# Tuning a minibinder against a fibronectin type-III domain protein

Our target was a fibronectin type-III domain-containing protein from a bacterium of candidate division KSB1.

The target sequence: MAMKRAAGLAILLAGCVTVTHVRDVLELPPPQQVQSRREGNTATIFWQAGAENRQADFDGYLLYVSPRSLATAPLRDMPAPIVIAKGLTEHTIVIGDSLPLFIHVRSRAGRNKISLPSLPELIIK

The starting binder, a helical design of 77 residues: MSEKDRKKFLKDWEKLEKKYGNDPEKHRKEARKLIKKTYKKFGGGGAESEEEDDENFADFQTKMYAMGYPYARAQAA

Folding the sequences together gives this model.
Amino acid sequence: MAMKRAAGLAILLAGCVTVTHVRDVLELPPPQQVQSRREGNTATIFWQAGAENRQADFDGYLLYVSPRSLATAPLRDMPAPIVIAKGLTEHTIVIGDSLPLFIHVRSRAGRNKISLPSLPELIIK
Amino acid sequence: MSEKDRKKFLKDWEKLEKKYGNDPEKHRKEARKLIKKTYKKFGGGGAESEEEDDENFADFQTKMYAMGYPYARAQAA
């Protein structure tokens, strides 16, 4: 009996992965002036839209929030981002007692393009 | 990369900021060229597939851009 398990692989994993085959992070500019404002136990992260809007396939942003710095982390170690629809330049998170938080935003476009992280890394203390 | 190599990269980066600081598109193109040249010397050669090499290069771009950012931003302000 030489039956191969052809059906048991991979397909379920594709639906859960936010990281794709990133080839280059310099063609798509990152968002500018990523800042936060805090109100009680929430923080609103906001930024300015820029030249990324002129890309024909621009598709919003990816917001990364982490309890540790992501400044030197490779793409494969990035947490799942919060997906921000195009046309939006802010997002509110509940921070509770989960401080410090390290935050950056990337622009996103079709065909698996993402930008550099916004610089400098934002820290909510 | 050695500390000597990092210092040389930052000098080359500073020249790009001075020359192309007013032209963001050209600056990105020249920065990419500098980073790709540096990657070929020090960063490549361990990938088992084209996809892995692409991802390694993207990570290298991120590291090199972050390294150059503080030095260049002080002059622009």
């Amino acid at each position: 009996m030489a039956m191969k398990r052809a059906a048991g692989l991979a397909i379920l994993l594709a639906g859960c992965v936010t990281v794709t085959h990133v080839r280059d992070v310099l063609e798509l500019p990152p968002p500018q002036q990523v800042q936060s404002r805090r109100e009680g136990n929430t923080a609103t992260i906001f930024w300015q839209a820029g030249a990324e809007n002129r890309q024909a396939d621009f598709d919003g942003y990816l917001l990364y929030v982490s309890p540790r710095s992501l400044a030197t982390a490779p793409l494969r170690d990035m947490p799942a981002p919060i997906v921000i629809a195009k046309g939006l330049t802010e997002h509110t998170i509940v921070i509770g007692d989960s401080l410090p938080l390290f935050i950056h935003v990337r622009s996103r476009a079709g065909r698996n393009k993402i930008s550099l992280p916004s610089l400098p890394e934002l820290i909510i203390k | 990369m050695s500390e000597k190599d990092r210092k040389k990269f930052l000098k080359d980066w500073e020249k790009l900021e001075k020359k192309y600081g007013n032209d963001p598109e050209k600056h990105r193109k020249e920065a990419r060229k500098l980073i790709k040249k540096t990657y070929k010397k020090f960063g490549g050669g361990g990938a088992e597939s084209e996809e892995e090499d692409d991802e390694n290069f993207a990570d290298f771009q991120t590291k090199m851009y972050a390294m150059g950012y503080p030095y260049a931003r002080a002059q622009a302000a």

The site was mostly loops: the target's stretch from Thr20 to Pro30, a patch around Pro74 and Leu75, and another formed by Leu116, Pro117 and Leu119. Every structure and outcome here was computed, and none was measured.

## 1. Y65W

We began in the binder's third helix, where Tyr65 rested against the target's Leu26 and Leu116. The candidate carried Y65W, and the prediction was no net effect on binding. Tryptophan touched the same leucines, so its larger ring apparently added little. The starting binder remained the working design.

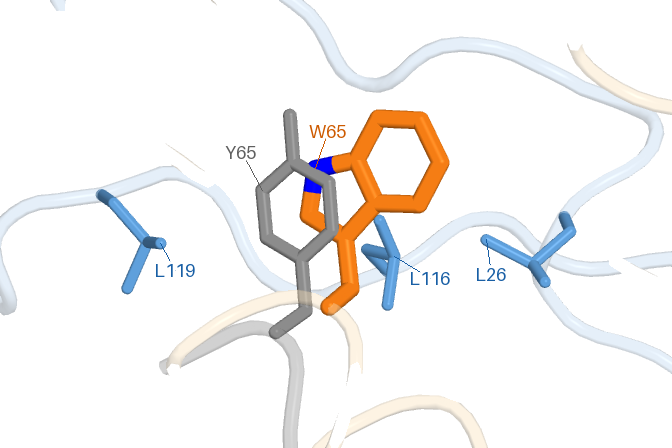
Y65W beside the target's Leu26, Leu116 and Leu119, with the old side chain gray, the new one orange and target residues blue. Dashes in these pictures mark polar contacts in a single prediction; some don't hold up in repeat predictions, and the text doesn't count them.

## 2. D59M

In the same helix, Asp59 lay against the target's Pro74 and Leu75 and hydrogen-bonded to the Leu75 backbone. The substitution D59M was predicted to strongly disfavor complex formation. The candidate could not be placed reliably, perhaps because methionine is a poor replacement for a carboxylate at a backbone hydrogen bond.

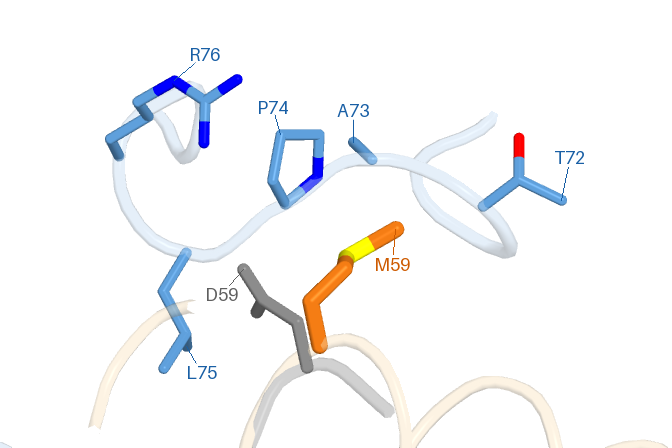
D59M laid onto the earlier pose, near the target's Pro74 and Leu75.

## 3. Y71L

Tyr71, in the binder's fourth helix, had no lasting contact with the target. Compared with the working design, Y71L was predicted to enhance affinity greatly, and it became the new working design.

The leucine only grazed the target's Leu26 and Leu116, but the pose shifted. The binder's Ile35 now met Leu26, Tyr65 reached Pro117, and Ala72 met Pro30. Meanwhile, its Asp54 left Arg23, and Gln61 lost its hydrogen bonds to Asp24 and Val25. The smaller side chain may have allowed a better nonpolar fit elsewhere.

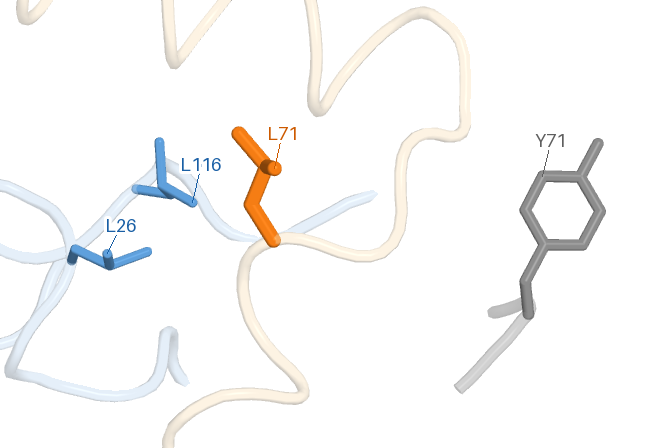
Y71L near the target's Leu26 and Leu116, with the old binder laid onto the new pose.

## 4. R28T

Arg28, in the binder's second helix, touched the target's Leu26 and formed a salt bridge with Glu27. With R28T, predicted binding was essentially unchanged, and the working design stayed. Threonine still touched Glu27. The binder's Gln75 lost contact with Leu26 and Glu27, while its Glu55 gained a hydrogen bond to the His21 backbone. The salt bridge seemed dispensable.

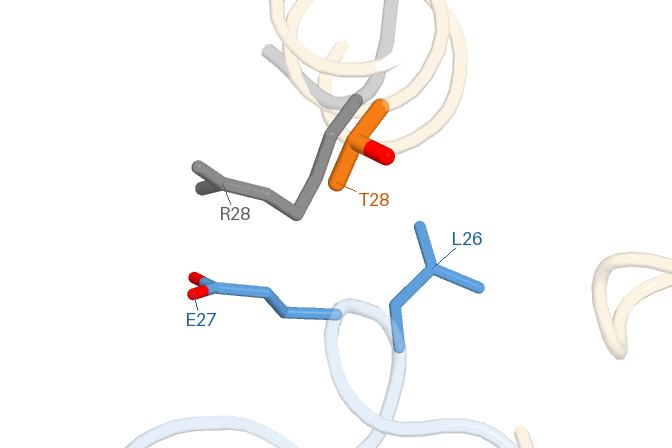
R28T beside the target's Leu26 and Glu27.

## 5. I35F

Further along that helix, Ile35 leaned on the target's Leu26. The substitution I35F likely made complex formation much less favorable. No dependable binding arrangement emerged. Both residues are hydrophobic, so the probable issue was shape: a rigid ring may not have fitted where the branched chain did.

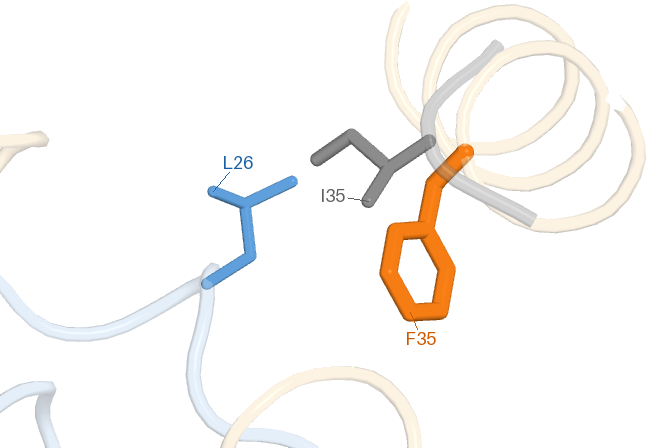
I35F laid onto the earlier pose, next to the target's Leu26.

## 6. A72H

The binder's Ala72 sat against the target's Pro30. A72H was predicted to preserve affinity, and it was not carried forward. Histidine kept the proline contact, although the binder's Arg28 left Leu26 and its Gln75 lost a hydrogen bond to the Leu28 backbone. This spot seemed to have room for a ring without rewarding it.

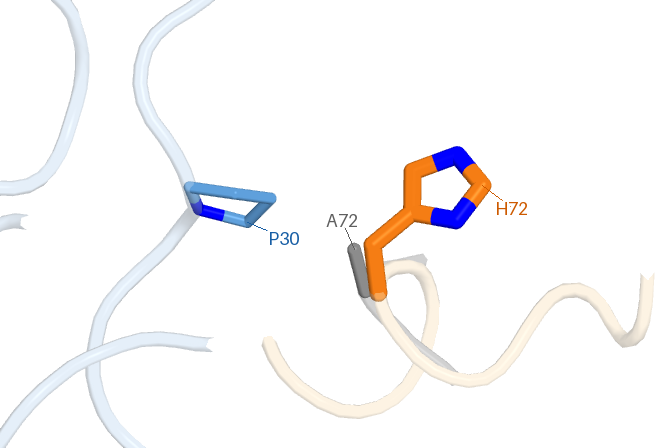
A72H against the target's Pro30.

## 7. D59F

In the working design, Asp59 still touched the target's Pro74 and bonded to the Leu75 backbone. This candidate carried D59F, and what followed was a large predicted impairment of binding. Its placement was uncertain, as with methionine. Both results suggested that a short hydrogen-bond acceptor mattered more here than extra hydrophobic surface.

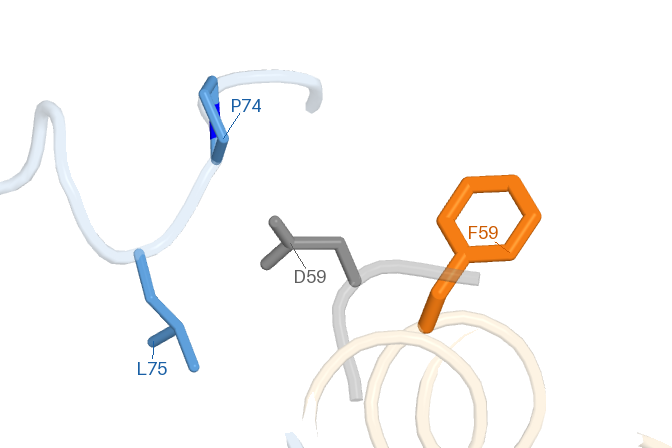
D59F laid onto the earlier pose, near the target's Pro74 and Leu75.

## 8. R32A

The binder's Arg32 formed a salt bridge with the target's Asp24 and a hydrogen bond to the Arg23 backbone. R32A was predicted to disfavor the complex heavily. The modelling gave no trustworthy pose. Alanine has neither charge nor reach, so the substitution probably removed an anchor on this loop.

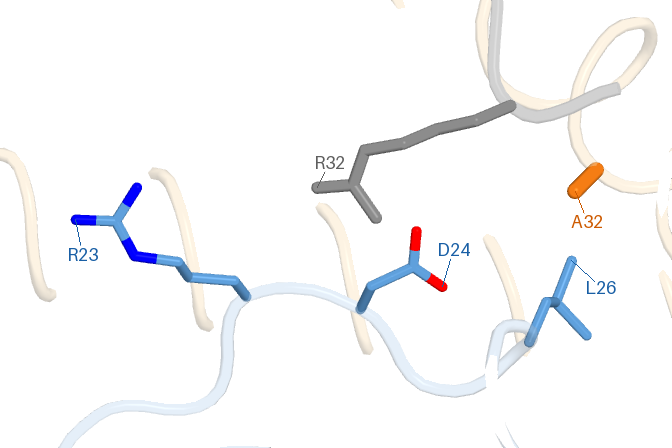
R32A near the target's Arg23, Asp24 and Leu26.

## 9. T62E

Back in the third helix, Thr62 nestled against the target's Pro117. Relative to the working design, T62E was predicted to reduce affinity sharply.

Yet the glutamate formed a salt bridge with the target's Arg106 and touched Leu116. The pose moved, and despite some new contacts, the binder's Asp59 left Pro74 and its Tyr65 left Pro117. A long, charged side chain among nonpolar neighbors may have cost more than the salt bridge returned.

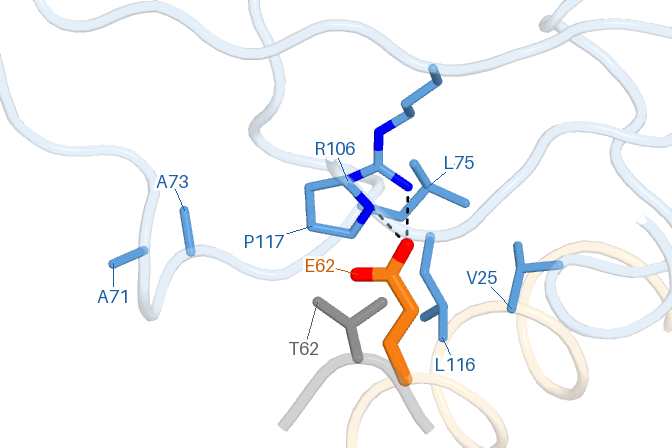
T62E among target residues including Arg106, Leu116 and Pro117.

## 10. Y65K

By now, the binder's Tyr65 spanned the target's Pro30, Leu116, Pro117 and Leu119. The candidate carried Y65K, and the expected consequence was severely impaired binding. It had no convincing position on the target. A flexible, charged lysine presumably could not cover this hydrophobic patch as a flat ring could.

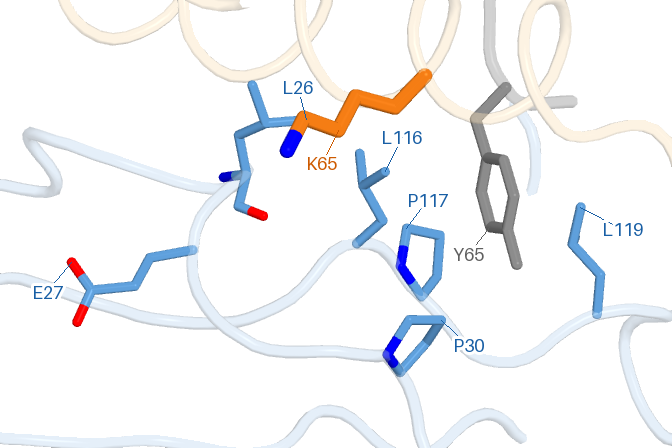
Y65K laid onto the earlier pose, near the target's Pro30, Leu116, Pro117 and Leu119.

## 11. E55Y

The binder's Glu55 only brushed the target's Val22, Leu75 and Arg76. E55Y likely disfavored complex formation by a wide margin. Where this candidate would sit was unclear. Tyrosine may have been too bulky for the space between those parts of the target.

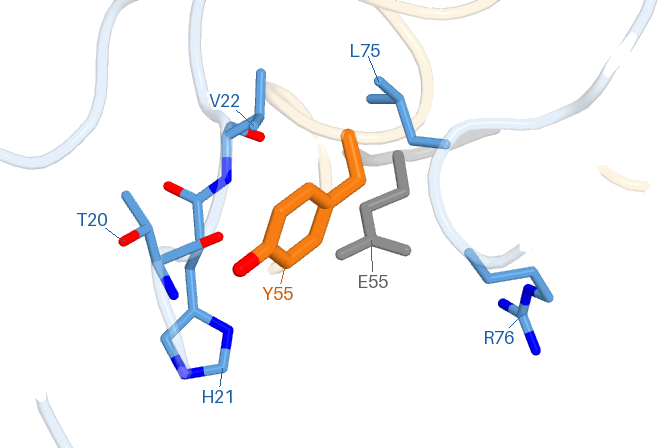
E55Y laid onto the earlier pose, near the target's Val22, Leu75 and Arg76.

## 12. Y65W

The binder's Tyr65 still covered the target's Pro30, Leu116, Pro117 and Leu119. Y65W, now made alongside Leu71, was predicted to enhance affinity, and this candidate became the working design.

Tryptophan kept those neighbors and added a hydrogen bond to the Pro117 backbone. The binder's Lys63 also reached Thr72, while its Arg28 left Leu26 and its Gln75 left Leu28. Why had the same substitution been neutral earlier? The shift that came with Y71L had probably brought the ring's NH within reach of its partner.

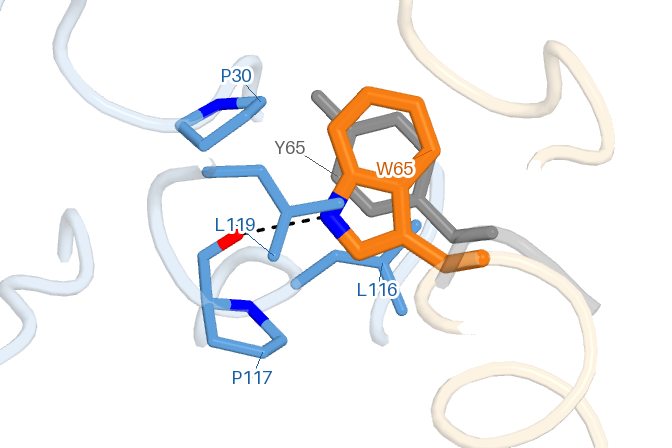
Y65W against the target's Pro30, Leu116, Pro117 and Leu119.

## 13. E50R

Glu50, in the binder's third helix, made no persistent contact with the target. The candidate carried E50R, with no net effect on predicted binding, so the working design stood. Arginine also stayed clear of the target. Elsewhere, the binder's Glu55 bonded to the His21 backbone and its Gln61 touched Leu26. The sign of the charge seemed unimportant here.

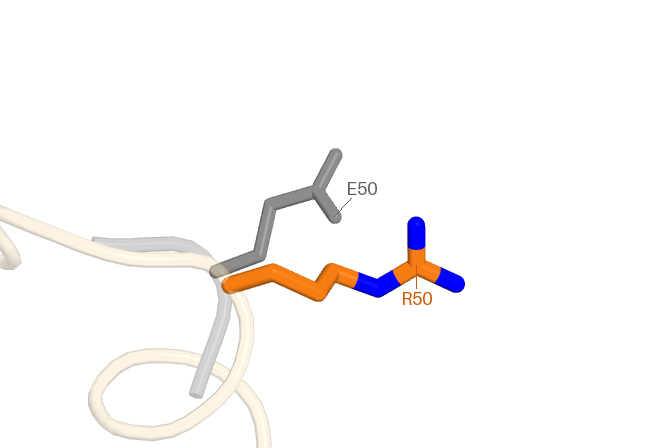
E50R, with no target residue close enough to draw.

## 14. E50T

The same noncontacting Glu50 then received the substitution E50T, which was predicted to disfavor complex formation strongly. Threonine made no lasting contact either, and the binder's Gln61 again touched Leu26. The contacts did not explain the result. One possibility is that threonine, branched close to the backbone, suited the helix less well than glutamate or arginine.

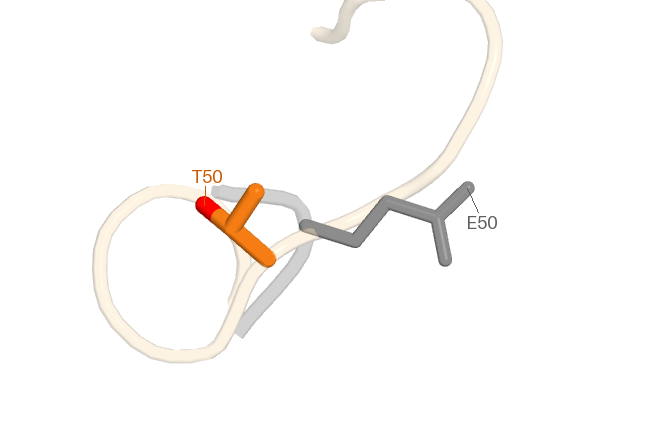
E50T, with no target residue close enough to draw.

## 15. R32G

The binder's Arg32 still held the target's Asp24 and the Arg23 backbone. Compared with the working design, R32G was predicted to lower affinity greatly. Glycine scarcely reached Leu26. The binder's Arg28 and Asp54 found new contacts, but its Ile35 left Leu26 and Ala58 left Val25. As with alanine, losing the arginine's polar grip was the likely cause, and glycine may also have loosened the helix.

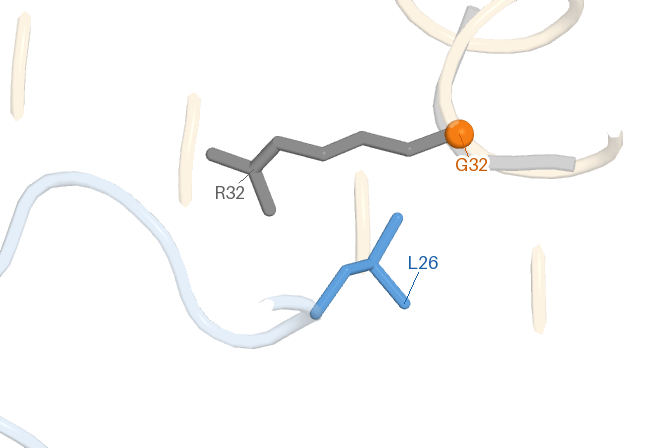
R32G near the target's Leu26, with the old binder laid onto the new pose.

## 16. E55N

The binder's Glu55 now lay just within reach of the target's Thr20, His21 and Val22. The candidate carried E55N, and the prediction was an enhancement of binding, making it the working design.

Asparagine hydrogen-bonded to the backbone of Thr20 and Val22 and touched Leu75. The binder's Ala58 moved from Val25 to Val22, and Trp65 stopped packing against Pro117 but kept its hydrogen bond. A short amide can both donate and accept hydrogen bonds, which probably suited this backbone better than glutamate or bulky tyrosine.

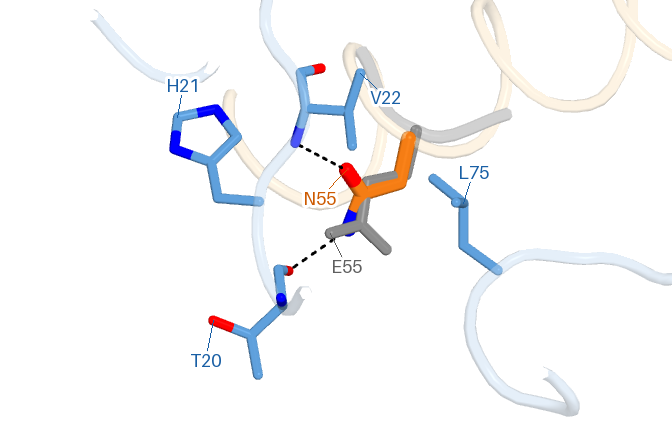
E55N beside the target's Thr20, His21, Val22 and Leu75.

## What this target wants from a binder

The best design combined Y71L, Y65W and E55N. It was predicted to bind far better than the starting binder, with a confidently modelled interface.

Its sequence: MSEKDRKKFLKDWEKLEKKYGNDPEKHRKEARKLIKKTYKKFGGGGAESEEEDDNNFADFQTKMWAMGYPLARAQAA

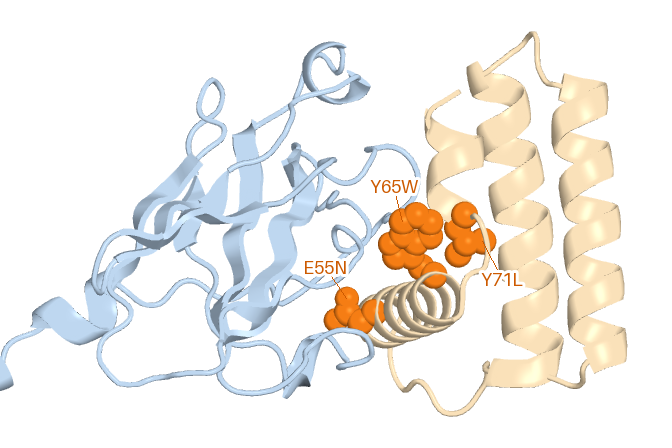
The final complex, with the target pale blue, the binder pale orange and side chains that differ from the start as orange spheres.

The predictions favored polar side chains that engaged the target's loop backbone. The binder's Arg32 held Arg23 while pairing with Asp24, Asn55 bonded to Thr20 and Val22, and Asp59 bonded to Leu75.

They also favored well-fitted packing: the binder's Ile35 against Leu26, a compact Thr62 against Pro117, and Trp65 over Leu116 and Leu119, bonded to the Pro117 backbone. That tryptophan helped only once leucine had replaced tyrosine at position 71. Binder positions 28 and 72 tolerated the changes tried.

What the predictions disfavored in the binder was shortening Arg32, adding rings at 35 or 55, making 59 hydrophobic, or putting glutamate at 62 or lysine at 65. Even position 50, away from the target, accepted arginine but not threonine. Throughout, a new contact was worth judging by what happened to the whole interface.